Designing a minibinder for ribosomal protein uL18

How do you bind a surface crowded with lysines and arginines? Their charged tips are comfortable in water, and a binder that covers them, or the polar backbone nearby, has to offer something in return. That is the problem at this site on large ribosomal subunit protein uL18 from a Candidatus Woesearchaeota archaeon.

The target sequence: MKKTRLSYSRKIKGKTNYKKRLELLKSRKNRLVIRRTNKYIIIQIVSYESDGDKILASVNSKELKKLGWKNSCKNISASYLTGLLLGKKAEDKKLKEAILDLGLQTHIKGSSLYSALKGVVDSGFKVPVSKKVFPPTDRIEGKHISEKISKEFEGLKNKILK

The starting binder, 83 residues long: GNEVLRLLEAAVGADDEEAIRLFYRALRILYKMADEADAIEEFNEAQDIYEDFYDDPDDEDLRRKTIRAQRDLFVELRRKLAQ

Backbone model:
Amino acid sequence: MKKTRLSYSRKIKGKTNYKKRLELLKSRKNRLVIRRTNKYIIIQIVSYESDGDKILASVNSKELKKLGWKNSCKNISASYLTGLLLGKKAEDKKLKEAILDLGLQTHIKGSSLYSALKGVVDSGFKVPVSKKVFPPTDRIEGKHISEKISKEFEGLKNKILK
Amino acid sequence: GNEVLRLLEAAVGADDEEAIRLFYRALRILYKMADEADAIEEFNEAQDIYEDFYDDPDDEDLRRKTIRAQRDLFVELRRKLAQ
Repeated sequence: MKKTRLSYSRKIKGKTNYKKRLELLKSRKNRLVIRRTNKYIIIQIVSYESDGDKILASVNSKELKKLGWKNSCKNISASYLTGLLLGKKAEDKKLKEAILDLGLQTHIKGSSLYSALKGVVDSGFKVPVSKKVFPPTDRIEGKHISEKISKEFEGLKNKILK
Repeated sequence: GNEVLRLLEAAVGADDEEAIRLFYRALRILYKMADEADAIEEFNEAQDIYEDFYDDPDDEDLRRKTIRAQRDLFVELRRKLAQ
């Protein structure tokens, strides 16, 4: 075990302030965390600070039930609506942007992850991401299953954005 | 009548893309049945399993689980609607 990759952080010590400052700037950026439990999608904006992580905003898709959502709280539609709700809460708290933190995903990938992310982005909250990753609109709105779901989705979307 | 069962039987040997299409066609019928039976909560579980399969369609266990979930839902909904 002898070949250690020799990228020298120490070589940077003469320029330590620049690299260390860049790392501090990165560690100060808020993170968007998206995770799934057995029944729900949870989306949080987190501040990673040296003395511990701080949750600045949090939404659980269980909150959609209080707004009248009758369909699954972890399907692709609920993921989008939860993202939209998180963005509204962020606006109320004057939070404007974050970077996506995929290191905390709990087997949420593909459709649910990127549907939730699309909801956050559509709310006006800024997250650097390629638009190519987003699921088709018909799936997000529930039209692939039923027009009735699509109407319920739109009604809830309007409630959230009011 | 038995369109859901026909779709699910076809899904047993289908390739991944075809299975995805067969399952969502079955889900469209199952949603209408569940809505009529006032049983949307039961439908939600089957949809969630399908979405897991959609994102990981080469998982043989998820395919079998999706088929079972949709078949069991169909049988239950047909029973409810006959009452």

The binder meets the target through its second and third helices. Each variant is made from the best design so far, called the parent, and every mutation is in the binder. All structures and binding effects here are computed, not measured.

1. The first variant changes tyrosine 50 to phenylalanine in helix 3 and lysine 80 to leucine in helix 4. Neither original residue touches the target consistently. Our model suggests that the pair enhances recognition, so it is carried forward. The replacements make no lasting contact either, but binder Tyr24 gains a hydrogen bond to target Arg139. The benefit may be indirect, and neither mutation can claim it alone.

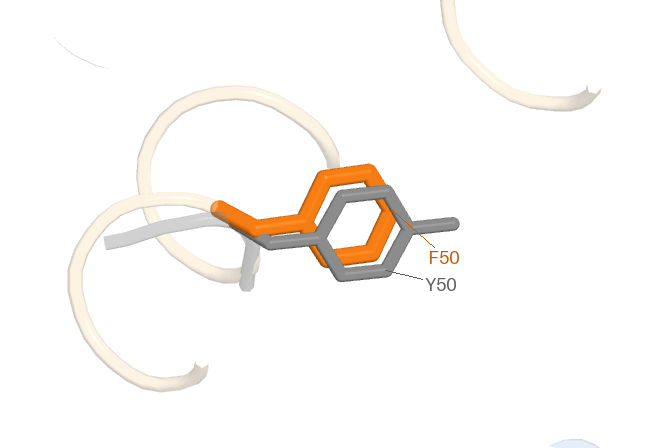
Tyrosine 50 to phenylalanine, with the old side chain gray and the new one orange; target residues, blue in other close-ups, are too distant to draw. Dashes in these pictures mark polar contacts in a single prediction; the text counts only contacts that most of the models share.

2. In helix 3, we change glutamate 51 to aspartate and tyrosine 54 to glutamine. Glu51 rests against target Asn75 and hydrogen-bonds to the backbone of target Ile76, while Tyr54 lies against target Arg139. Here's my read: probably a large loss in affinity. Asp51 still touches Asn75 but loses the backbone bond, and Gln54 only grazes Ile76 and Arg139. The shorter acid, the missing ring or both could be responsible.

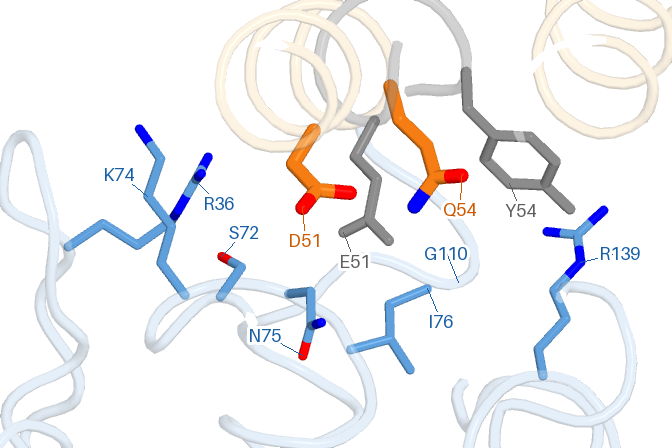
Glutamate 51 to aspartate and tyrosine 54 to glutamine, with target residues including Asn75, Ile76 and Arg139.

3. This variant pairs valine 12 to alanine in helix 1 with aspartate 35 to glutamate in helix 2. Val12 has no stable target contact, while Asp35 forms a salt bridge with target Lys148. If the binder takes on both, its engagement will likely be impaired. Glu35 keeps the bridge and Ala12 gains no partner, so the contacts leave the loss unexplained.

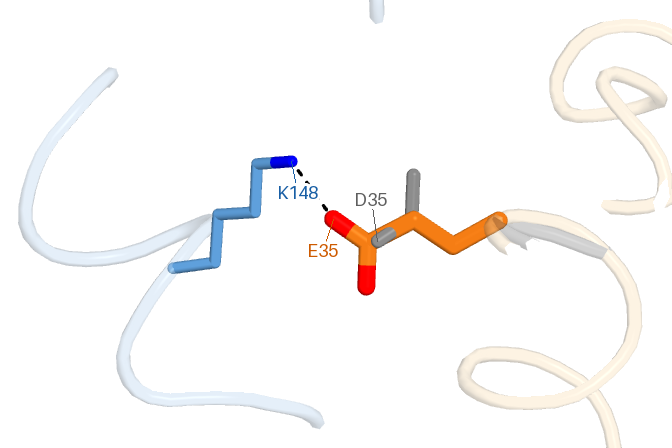
Aspartate 35 to glutamate beside target Lys148, with the old binder overlaid on the new pose.

4. Next is aspartate 52 to glutamate in helix 3, where Asp52 forms a salt bridge with target Arg36. This form is predicted to grip the target more tightly and becomes the parent. Glu52 has no lasting target contact, but binder Tyr24 now touches target Ile145, and binder Tyr31 touches target Lys148. Better seating of helix 2 may outweigh the lost bridge.

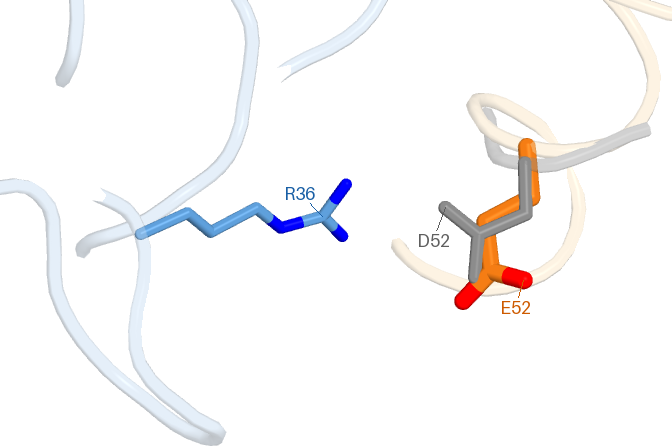
Aspartate 52 to glutamate, with target Arg36.

5. Farther along helix 3, we change aspartate 55 to tyrosine. Asp55 nestles against target Gly110 and Ser111, hydrogen-bonding to the serine's backbone and side chain. Carrying this mutation, the binder is probably much weaker than its parent. Tyr55 finds no stable contact, although binder Tyr54 gains a hydrogen bond to target Arg139. A bulky ring apparently cannot replace the small carboxylate's two bonds.

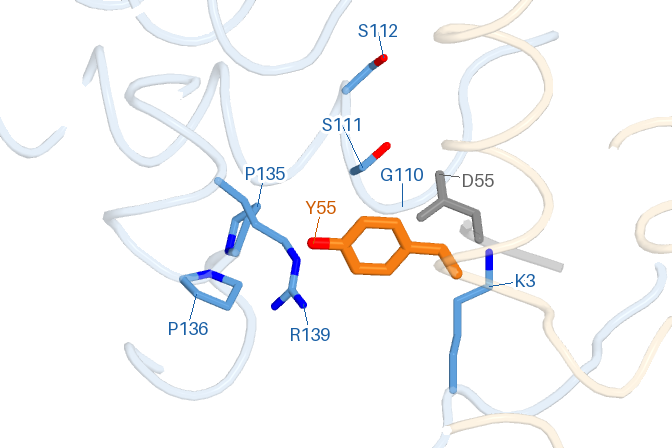
Aspartate 55 to tyrosine, with target residues including Gly110, Ser111 and Arg139.

6. In helix 2, we change tyrosine 24 to aspartate. Tyr24 hydrogen-bonds to target Arg139 and leans on target His144 and Ile145. Our model suggests that this enhances recognition, making it the new parent. Asp24 trades those contacts for a salt bridge with Arg139, and charge pairing plausibly drives the gain. Binder Tyr54 also picks up target Ile76 and Ser111, and binder Asp55 reaches target Lys109, though some packing is lost elsewhere.

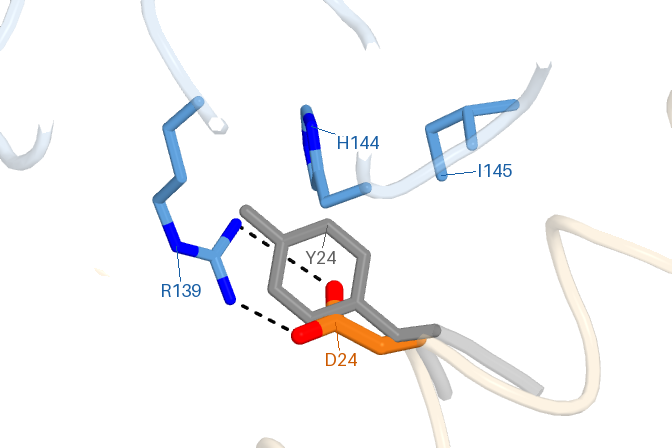
Tyrosine 24 to aspartate, with target Arg139, His144 and Ile145.

7. Two acids grow longer: aspartate 24 to glutamate and, in helix 3, aspartate 48 to glutamate. Asp24 pairs with target Arg139, while Asp48 hydrogen-bonds to target Ser72 and touches target Lys74. My read is a probable loss in affinity. Both glutamates keep those partners, but binder Asn44 loses its bond to the backbone of target Lys70, and binder Tyr54 leaves target Ile76. The extra length may nudge neighboring contacts out of place.

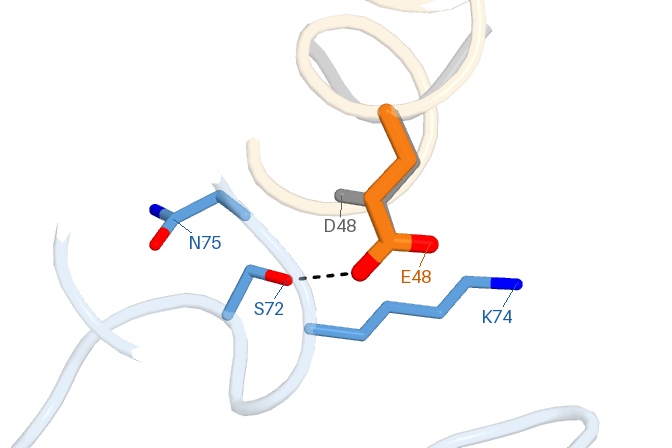
Aspartate 48 to glutamate, with target Ser72, Lys74 and Asn75.

8. This variant combines asparagine 44 to glutamate in helix 3 with aspartate 56 to proline in the following loop. Asn44 hydrogen-bonds to the backbone of target Lys70 and Ser72, while Asp56 has no regular partner. With both mutations, engagement will likely be severely impaired. No reliable bound arrangement emerges. Glutamate cannot donate hydrogen bonds as asparagine does, and proline restricts the backbone, so either could be at fault.

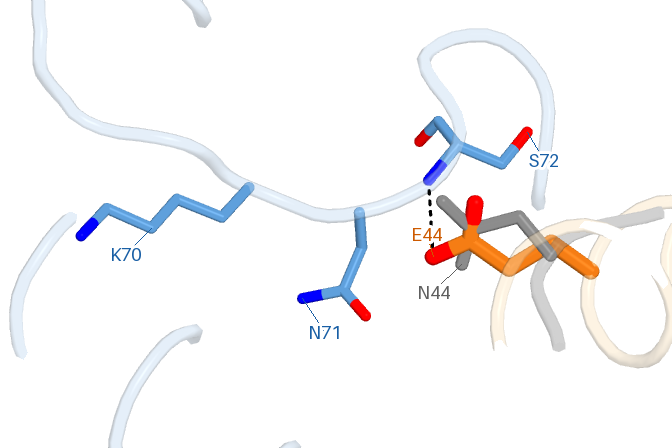
Asparagine 44 to glutamate, with target Lys70, Asn71 and Ser72.

9. In helix 3, we change phenylalanine 50 to valine. Phe50 only brushes target Arg139. The valine form is predicted to grip less tightly. Val50 makes no persistent contact, and binder Tyr54 slips off target Ile76 and Ser111. A ring at position 50 may help position Tyr54, one helical turn away.

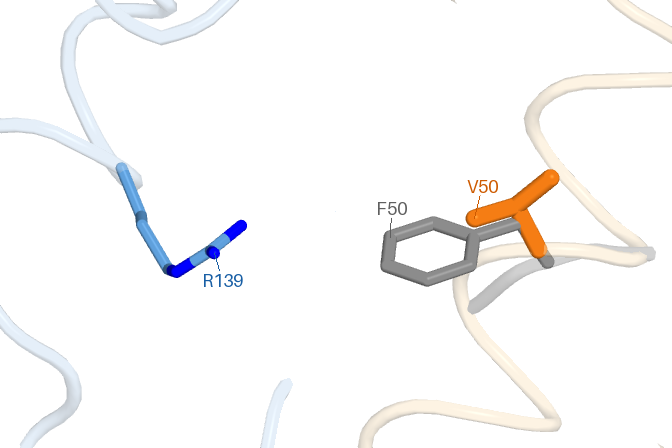
Phenylalanine 50 to valine, with target Arg139.

10. The mutation of aspartate 59 to tyrosine alters a loop residue with no consistent target contact. Carrying it, the binder is probably far weaker than the parent. Tyr59 finds no partner either, and binder Asp55 loses touch with target Lys109. That small change hardly explains so large a drop.

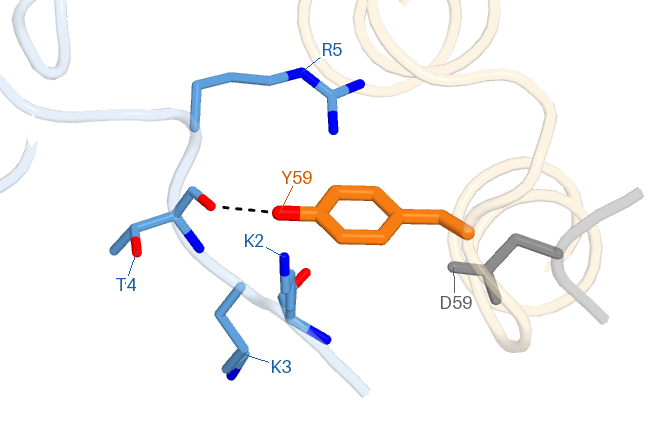
Aspartate 59 to tyrosine, with target Lys2, Lys3, Thr4 and Arg5.

11. In the same loop, we change aspartate 56 to glutamate, again at a residue without a lasting target contact. Our model suggests that this greatly hinders recognition. Glu56 gains no contact, and binder Tyr54 loses target Ile76. Since the charge is unchanged, the loop may depend on aspartate's particular shape.

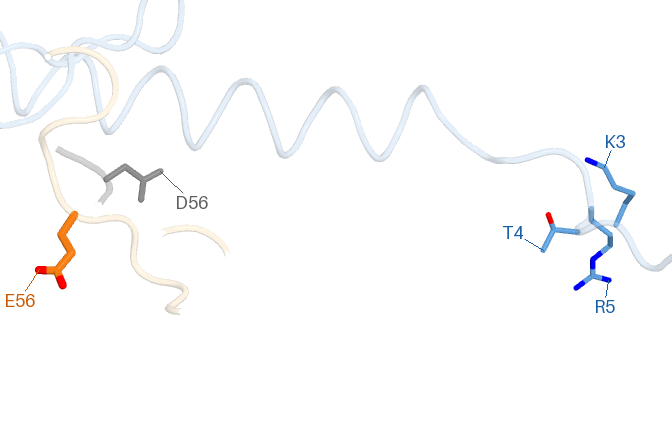
Aspartate 56 to glutamate, with target Lys3, Thr4 and Arg5.

12. Next comes glutamate 51 to methionine in helix 3. Glu51 sits against target Asn75 and Ile76, bonding to the latter's backbone. Here's my read: probably a large loss in affinity. The binder shifts, Met51 touches target Thr37 instead, and binder Arg28 loses its bond to the backbone of target Lys143. Methionine offers length without a carboxylate, which suggests that Glu51's hydrogen bond helps hold the whole binder in place.

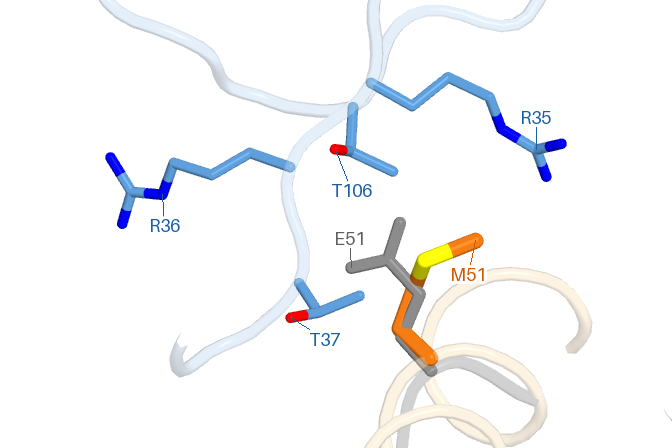
Glutamate 51 to methionine near target Arg36 and Thr37, with the old binder overlaid on the new pose.

13. Now we change aspartate 24 to glutamate alone, lengthening the helix 2 acid that pairs with target Arg139. If the binder takes this on, its engagement will likely be impaired. The salt bridge survives, but binder Tyr54 leaves target Ile76, as in variant 7. The shorter acid seems to give the better fit around this arginine.

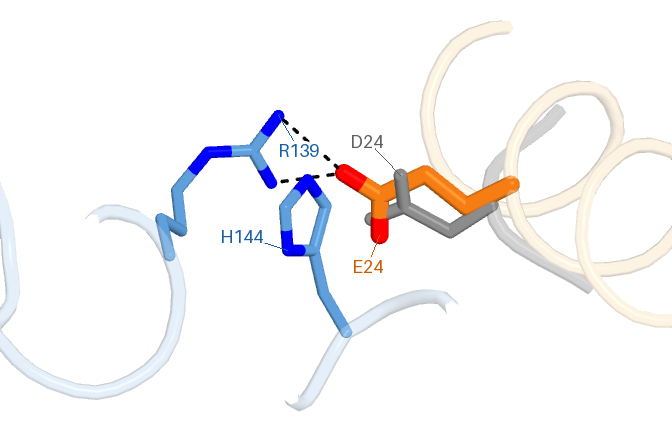
Aspartate 24 to glutamate, with target Arg139 and His144.

14. Also in helix 2, we change tyrosine 31 to glutamine. Tyr31 lies across target Ile145, Ser146 and Ile149. The glutamine form is expected to grip far less tightly. The model cannot place it on the target with confidence. The two isoleucines offer a hydrophobic patch, which a broad ring presumably covers much better than a flexible amide.

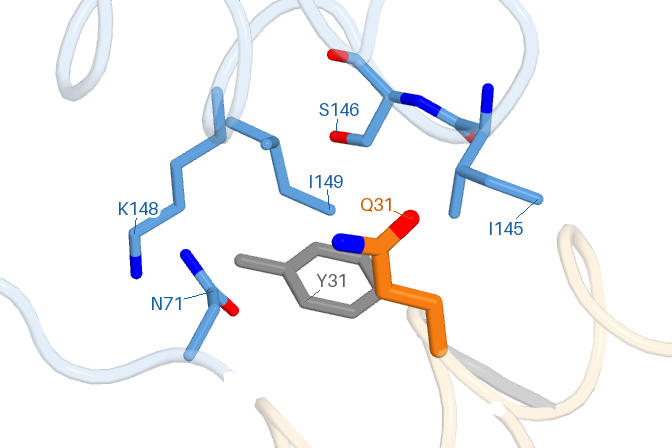
Tyrosine 31 to glutamine, overlaid on the parent's pose, with target residues including Ile145, Ser146 and Ile149.

15. This variant changes leucine 27 to threonine and tyrosine 31 to tryptophan. Both original helix 2 residues touch target Ile145, with Tyr31 also covering target Ser146 and Ile149. Carrying the pair, the binder is probably weaker than the parent. Those contacts persist, and Trp31 adds target Lys148, but binder Arg28 and Asp35 lose some packing and binder Gln47 loses its hydrogen bond to target Asn75. The larger ring may crowd its neighbors, or threonine may be too polar.

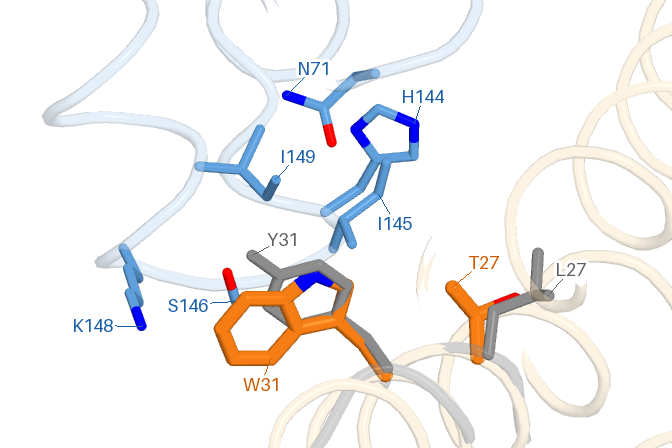
Tyrosine 31 to tryptophan and leucine 27 to threonine, with target residues including Ile145, Lys148 and Ile149.

16. In helix 4, we change leucine 62 to valine. Leu62 has no regular contact with the target. Our model suggests that this leaves recognition about the same, so the parent stays. Val62 has no partner either, and binder Asp55 swaps a contact with target Lys109 for one with target Gly110. This position seems to tolerate a smaller hydrophobic residue.

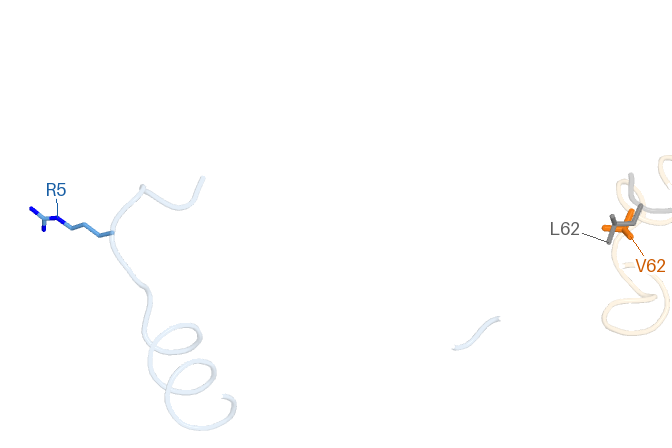
Leucine 62 to valine, with target Arg5.

17. Both contacting helices change here: tyrosine 31 to asparagine and aspartate 55 to methionine. Tyr31 covers the target's isoleucine patch, while Asp55 touches target Lys109 and bonds to target Ser111. My read is that affinity probably falls sharply. The model finds no dependable bound position. Losing either the ring or the carboxylate could contribute, as variants 14 and 5 suggest.

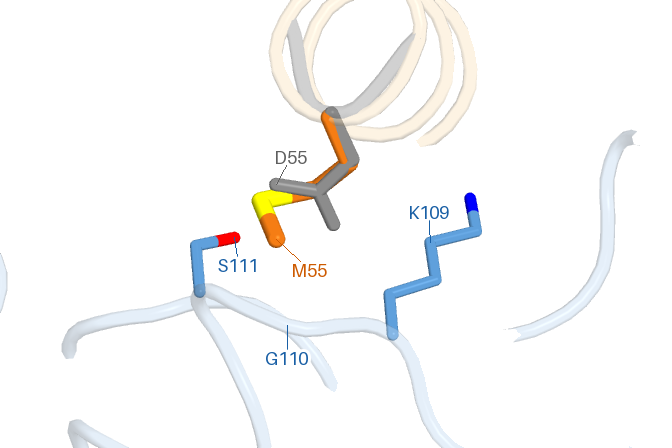
Aspartate 55 to methionine, overlaid on the parent's pose, with target Lys109, Gly110 and Ser111.

The best design overall is variant 6, predicted to bind far better than the start and with a confidently modelled interface. It carries tyrosine 24 to aspartate, tyrosine 50 to phenylalanine, aspartate 52 to glutamate and lysine 80 to leucine.

Its sequence: GNEVLRLLEAAVGADDEEAIRLFDRALRILYKMADEADAIEEFNEAQDIFEEFYDDPDDEDLRRKTIRAQRDLFVELRRLLAQ

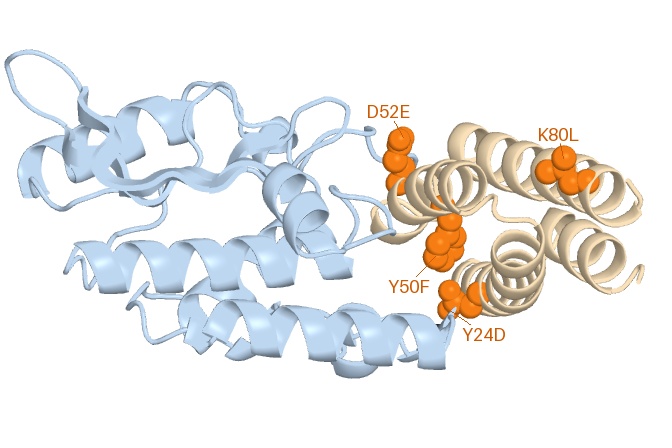
The final complex, with the target pale blue, the binder pale orange and side chains that differ from the start as orange spheres.

So what does this target want? On the binder's helix 2, the predictions favor a short acid at position 24 for target Arg139, and leucine 27 and tyrosine 31 over the hydrophobic patch around target Ile145. Binder Arg28 bonds to the target backbone nearby, and binder Asp35 pairs with target Lys148, though neither is tested alone.

On helix 3, they favor precisely placed hydrogen bonds: glutamate at 51 for the backbone of target Ile76, and aspartate at 55 for target Ser111. The best design also keeps Tyr54 against target Ile76, Ser111 and Arg139, while its polar Asn44, Gln47 and Asp48 line the target loop from Lys70 to Asn75. Around the interface, the predictions prefer binder Phe50, Glu52, Asp56 and Asp59 despite little direct contact.

They argue against amides at position 31, hydrophobic replacements at 51 or 55, and treating aspartate and glutamate as interchangeable. Even on this positively charged surface, an acid's length matters to the predicted fit.